# Tuning a nanobody against a Streptomyces arsenate reductase family protein

Target sequence: MEIWINPACSKCRSAISLLDAEGAEYTVRRYLEDVPGEDEIRDVLDRLGLEPWDITRTGEAEAKELGIEEWARDAGSRDRWIKALSEHPKLIQRPIITADDGTALVGRTEEAVREAMSRQPAGSAPGASSTAV

Starting nanobody sequence: QVQLQESGGGLVQAGGSLRLSCAAAGRTSYLYNMGWFRQAPGKEREFVGTMDLIFGPTYYADSVKGRFIISRDNAKNTVYLQMNSLKPEDTAVYYCAASLRSVSGGGPYDYWGQGTQVTVSS

The site on this arsenate reductase family protein combines strands, loops and a helix. The nanobody's CDR1 loop lies along target V28, R29 and R30, near the acidic E33 and D34. CDR2 reaches target R13 and I16 on the helix, and CDR3 meets target E25. Numbering is sequential along each chain, not an antibody scheme.

All structures and binding outcomes here are computed predictions, not laboratory measurements. Every mutation is in the binder.

## Trial 1: Y30D and L31D

With Y30D and L31D applied, binding is predicted to fall. In CDR1, binder Y30 hydrogen-bonds to target E2 and rests against target R29, while the backbone of binder L31 bonds to target R30. The variant has no reliable pose, and either aspartate could be responsible.

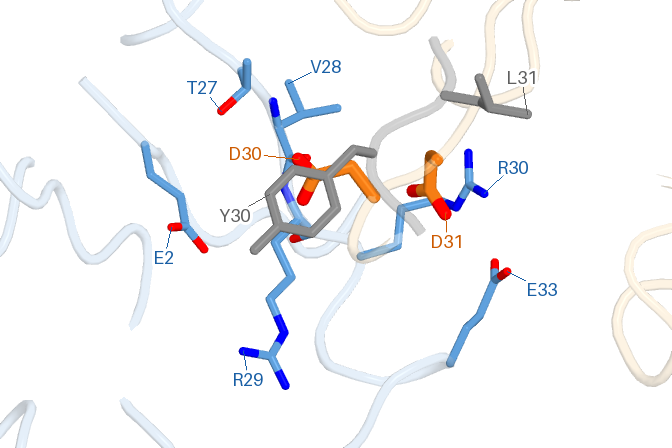
Y30D and L31D overlaid on the earlier pose near target E2, R29 and R30, with old side chains gray, new ones orange and target residues blue. Dashes in these pictures mark polar contacts in a single prediction; the text follows the consensus of the predictions, so the two can differ.

## Trial 2: Y32D

Against the starting design, Y32D loses on predicted affinity. The CDR1 tyrosine covers target V28, whereas the aspartate variant cannot be placed confidently. A short, charged side chain is probably a poor partner for valine.

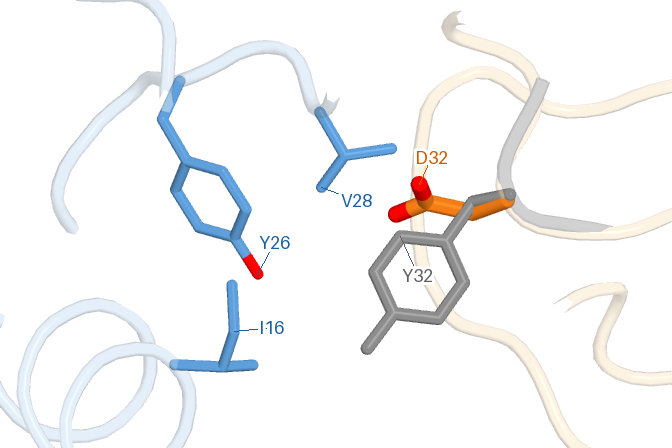
Y32D overlaid on the earlier pose, with target I16, Y26 and V28.

## Trial 3: S29D

S29D destabilizes the modelled complex. Binder S29 pairs its backbone with that of target R30 and hydrogen-bonds to target D34. The new pose is uncertain, but repulsion between the aspartate and target E33 and D34 is a plausible cause.

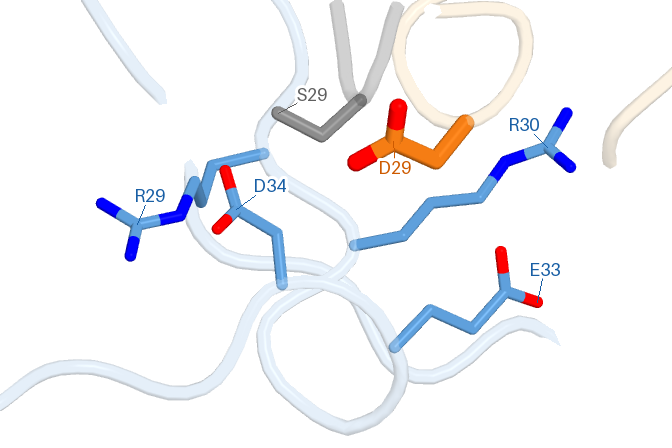
S29D with target R29, R30, E33 and D34.

## Trial 4: F55W

F55W is expected to strengthen the complex. In CDR2, phenylalanine lies against target R13 and I16. Tryptophan keeps both and adds target P7 and C12, suggesting that its larger ring fills this surface better. Binder Y32 also gains contact with target Y26. The mutation is kept.

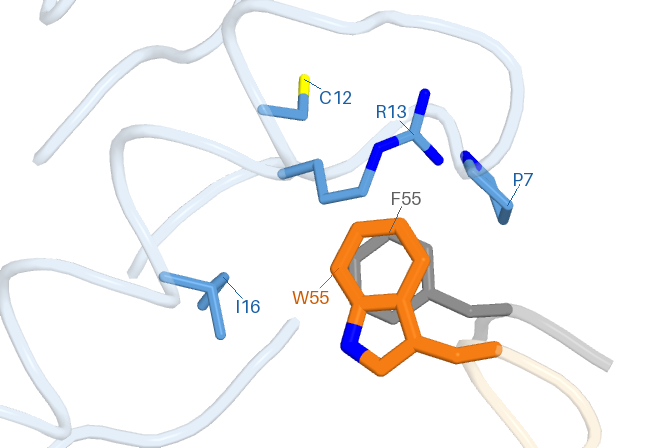
F55W with target P7, C12, R13 and I16.

## Trial 5: L100G and R101K

Relative to the best design so far, L100G with R101K seems to disfavor binding in the prediction. Both original CDR3 residues only graze target Y26, and neither replacement holds a contact. That explains little, though glycine might loosen the loop.

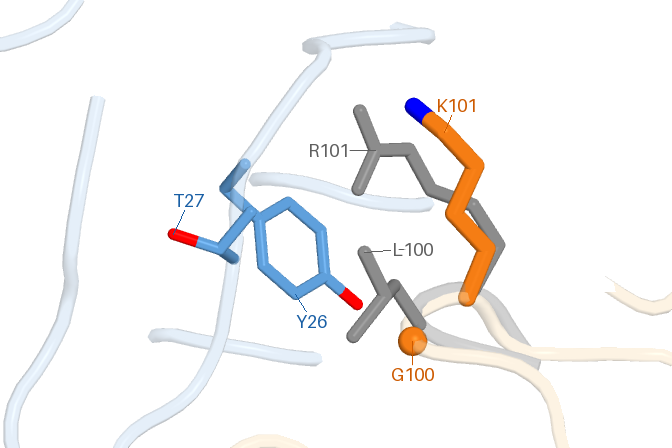
L100G and R101K with target Y26 and T27.

## Trial 6: S29A and G106P

Following S29A and G106P, predicted binding is enhanced. Binder A29 gives up the hydrogen bond to target D34 but keeps the backbone pairing and nestles against target R30 and D34. Elsewhere, binder I54 reaches target I5, and binder Y30 loses its bond to target E2. CDR3 position 106 makes no lasting contact before or after. This trial cannot separate the mutations, and both carry forward.

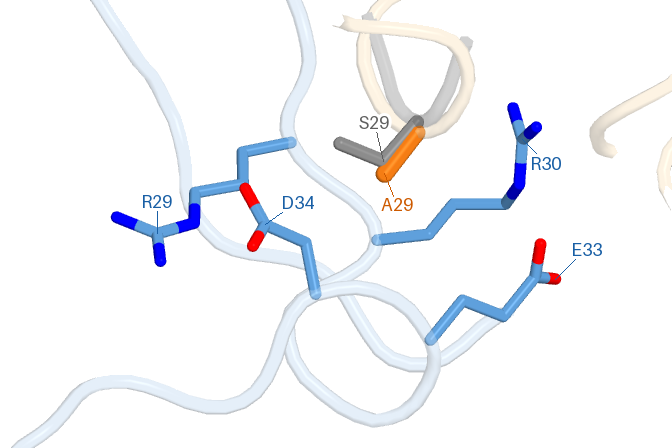
S29A with target R29, R30, E33 and D34.

## Trial 7: R27G and Y30L

With R27G and Y30L applied, predicted binding drops sharply. Binder R27 has no stable partner on the target, while binder Y30 leans on target R29. No dependable pose remains. Losing the ring may matter, as may glycine's flexibility in CDR1.

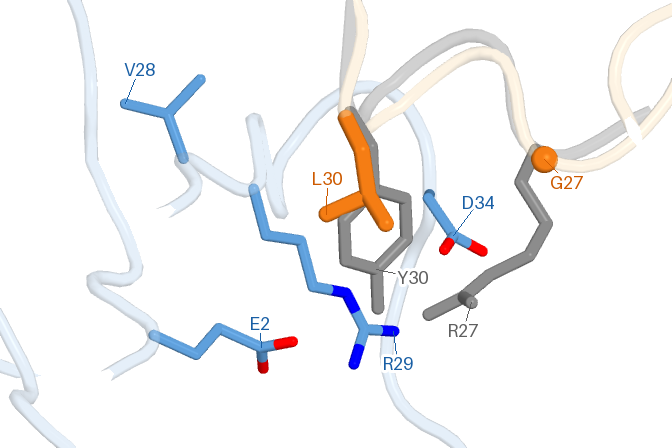
R27G and Y30L overlaid on the earlier pose, with target E2, V28, R29 and D34.

## Trial 8: Y30R

Against the best design so far, Y30R loses heavily on computed affinity. The ring that rests on target R29 becomes a positively charged chain. The two arginines may repel, although the pose is too uncertain to confirm it.

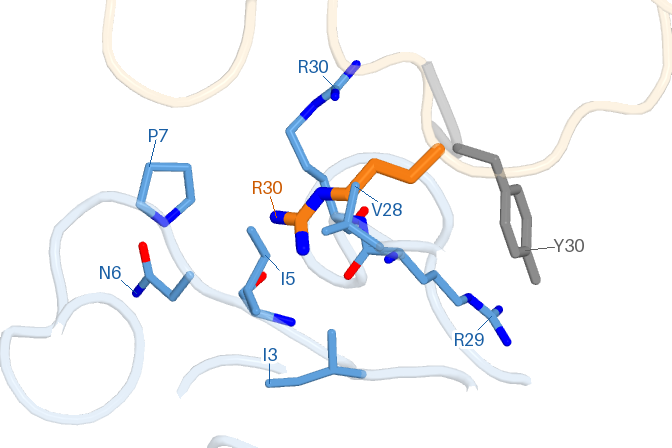
Y30R overlaid on the earlier pose, with target residues including V28, R29 and R30.

## Trial 9: Y30F and L31F

Together, Y30F and L31F greatly destabilize the modelled complex. The original residues supply packing on target R29 and a backbone bond to target R30, and the variant finds no convincing pose. The cause could be the missing hydroxyl at binder position 30, the extra bulk at 31, or both.

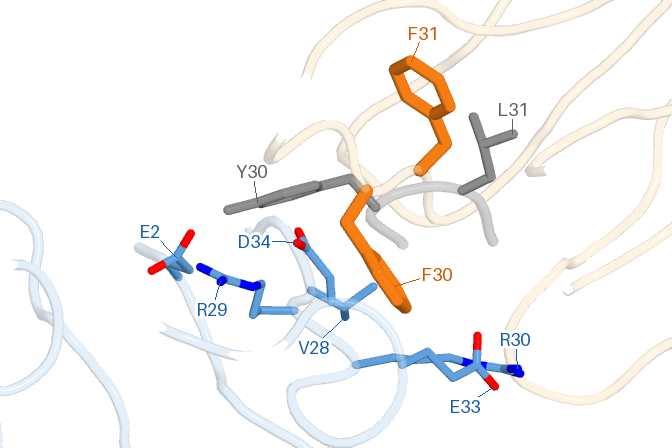
Y30F and L31F with target residues including R29, R30 and D34.

## Trial 10: I54L and S104T

I54L with S104T is expected to strengthen the complex. In CDR2, isoleucine touches target I5, V28 and R30, while leucine retains only V28. CDR3 position 104 has no persistent contact in either form. The contacts do not explain the gain, and both mutations are kept.

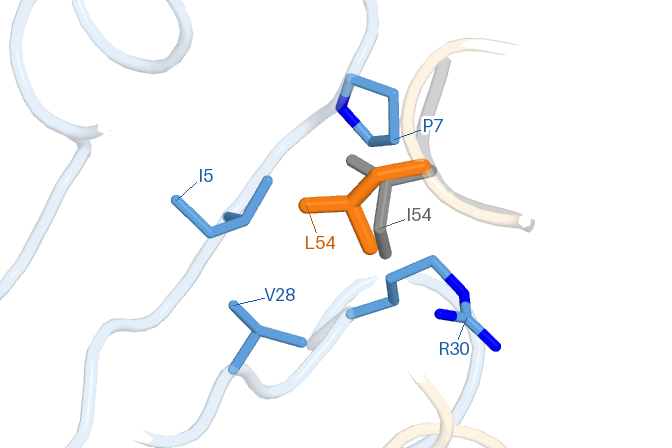
I54L with target I5, P7, V28 and R30.

## Trial 11: Y30N

Relative to the best design so far, Y30N is predicted to strongly disfavor complex formation. Asparagine trades the packing against target R29 for a hydrogen bond to the backbone of target V28. Binder R27 also ends up near the like-charged target R29. The new bond apparently cannot replace what tyrosine provides.

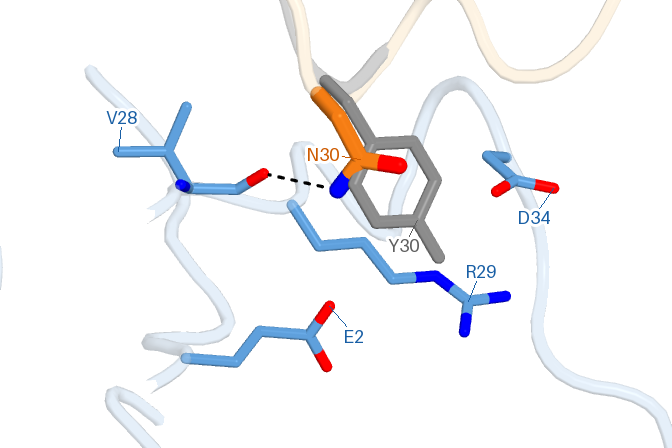
Y30N with target E2, V28, R29 and D34.

## Trial 12: S102K

Following S102K, computed binding improves. The CDR3 serine has no regular target contact, but the longer, positive lysine forms a salt bridge with target D20 on the helix, a likely source of the gain. Binder Y30 also adds a hydrogen bond to target R29, and binder W55 reaches target I5. The lysine stays.

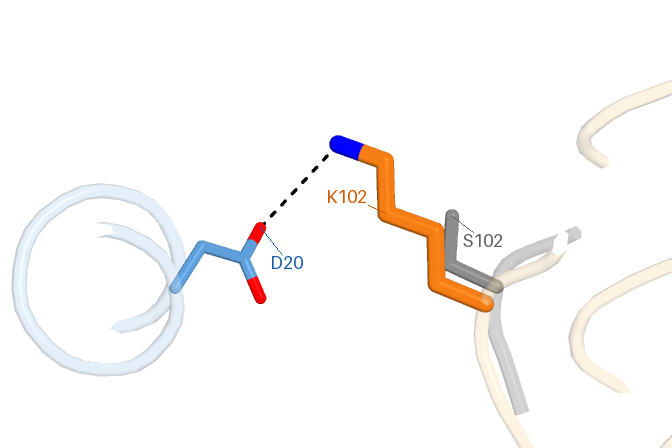
S102K with target D20.

## Trial 13: M34I and S99A

With M34I and S99A applied, predicted binding is roughly maintained. Neither position, in CDR1 and CDR3 respectively, steadily engages the target before or after, which fits the result. The pair is not carried forward.

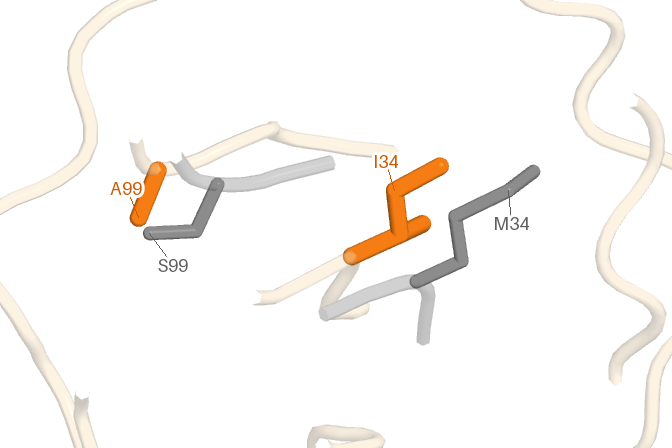
M34I and S99A, with no target residue close enough to draw.

## Trial 14: Y30D and Y32W

Against the best design so far, Y30D with Y32W loses badly on predicted affinity. Binder Y30 lies against target R29 and hydrogen-bonds to it and to target D34, while binder Y32 covers target Y26 and V28. The variant has no trustworthy pose. Earlier trials cast suspicion on losing Y30, but the tryptophan's own effect is unknown.

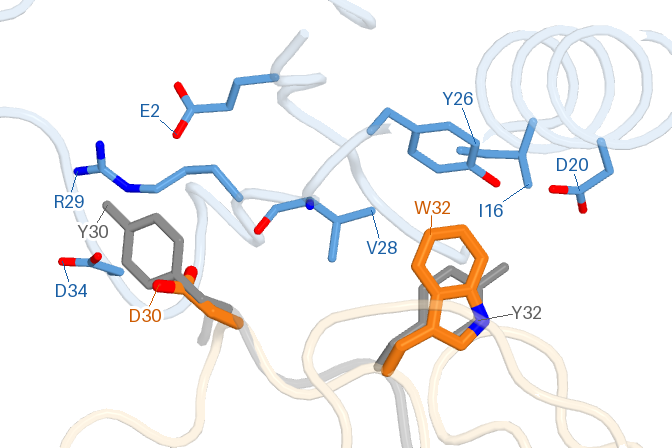
Y30D and Y32W with target residues including Y26, V28, R29 and D34.

## Trial 15: L54M

L54M leaves the modelled complex about as stable as before. Leucine contacts target V28, and methionine adds target I5 and R30. As with isoleucine here, touching more residues need not mean better predicted binding. Leucine is retained.

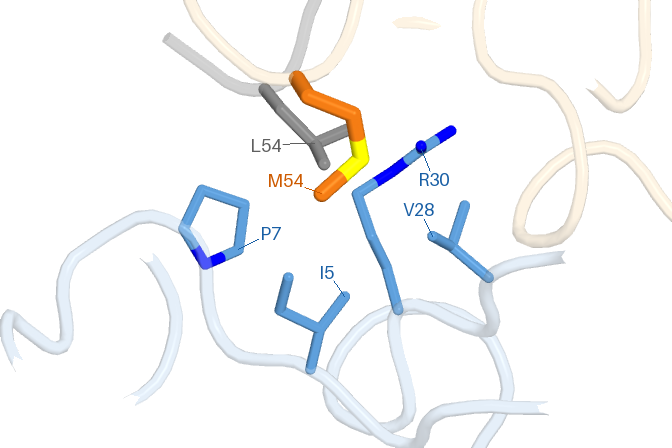
L54M with target I5, P7, V28 and R30.

## Trial 16: A29S

A29S is expected to weaken the complex. Serine preserves the backbone pairing and restores the hydrogen bond to target D34, but loses alanine's packing against target R30 and E33. Binder Y30 also loses its bonds to target R29 and D34, so serine may compete with its neighbor. Alanine stays, and this reversal supports its value independently of G106P.

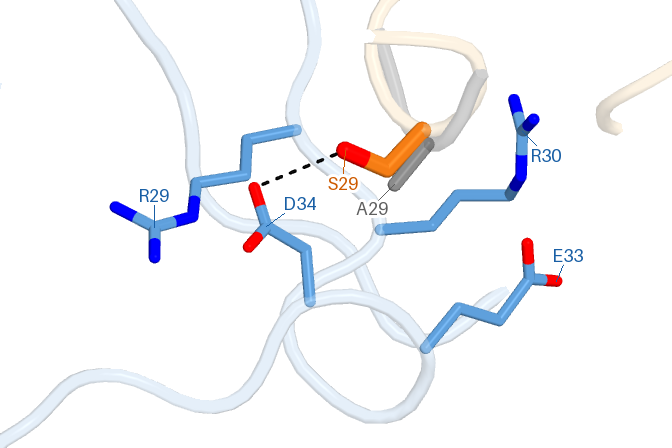
A29S with target R29, R30, E33 and D34.

## The resulting design

The best design overall comes from trial 12 and carries S29A, I54L, F55W, S102K, S104T and G106P. It is predicted to bind far better than the start, with a confidently modelled interface.

Final sequence: QVQLQESGGGLVQAGGSLRLSCAAAGRTAYLYNMGWFRQAPGKEREFVGTMDLLWGPTYYADSVKGRFIISRDNAKNTVYLQMNSLKPEDTAVYYCAASLRKVTGPGPYDYWGQGTQVTVSS

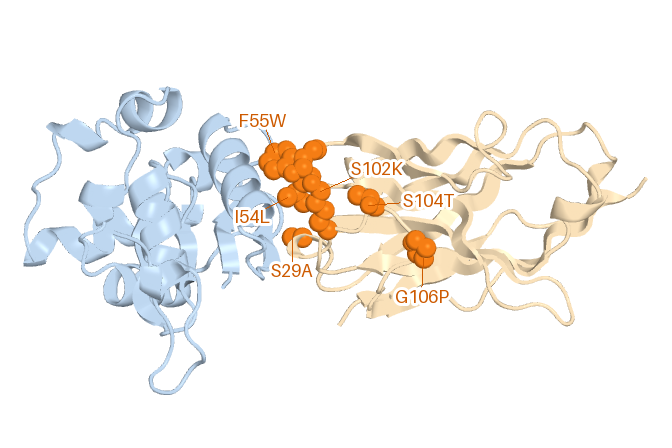
The whole final complex, with the target pale blue, the binder pale orange and side chains that differ from the start as orange spheres.

## What this target wants from a binder

The predictions favor a CDR1 that holds target R30 through backbone hydrogen bonds from binder T28, A29 and L31. At binder position 29, small, nonpolar alanine does better than serine. Tyrosine is favored at binder position 30, where it engages target R29 and D34, and at 32, where it covers target Y26 and V28.

In CDR2, they favor a large aromatic side chain at position 55, with tryptophan spanning target I5, P7, R13 and I16. Binder position 54 accepts leucine or methionine against target V28. In CDR3, lysine at 102 complements target D20, while binder R101 bonds to the backbone of target Y26.

The predictions argue against aspartate at binder positions 29 and 32, and against combining L100G with R101K. Above all, they discourage replacing binder Y30: every variant that does so, alone or with another mutation, fares worse.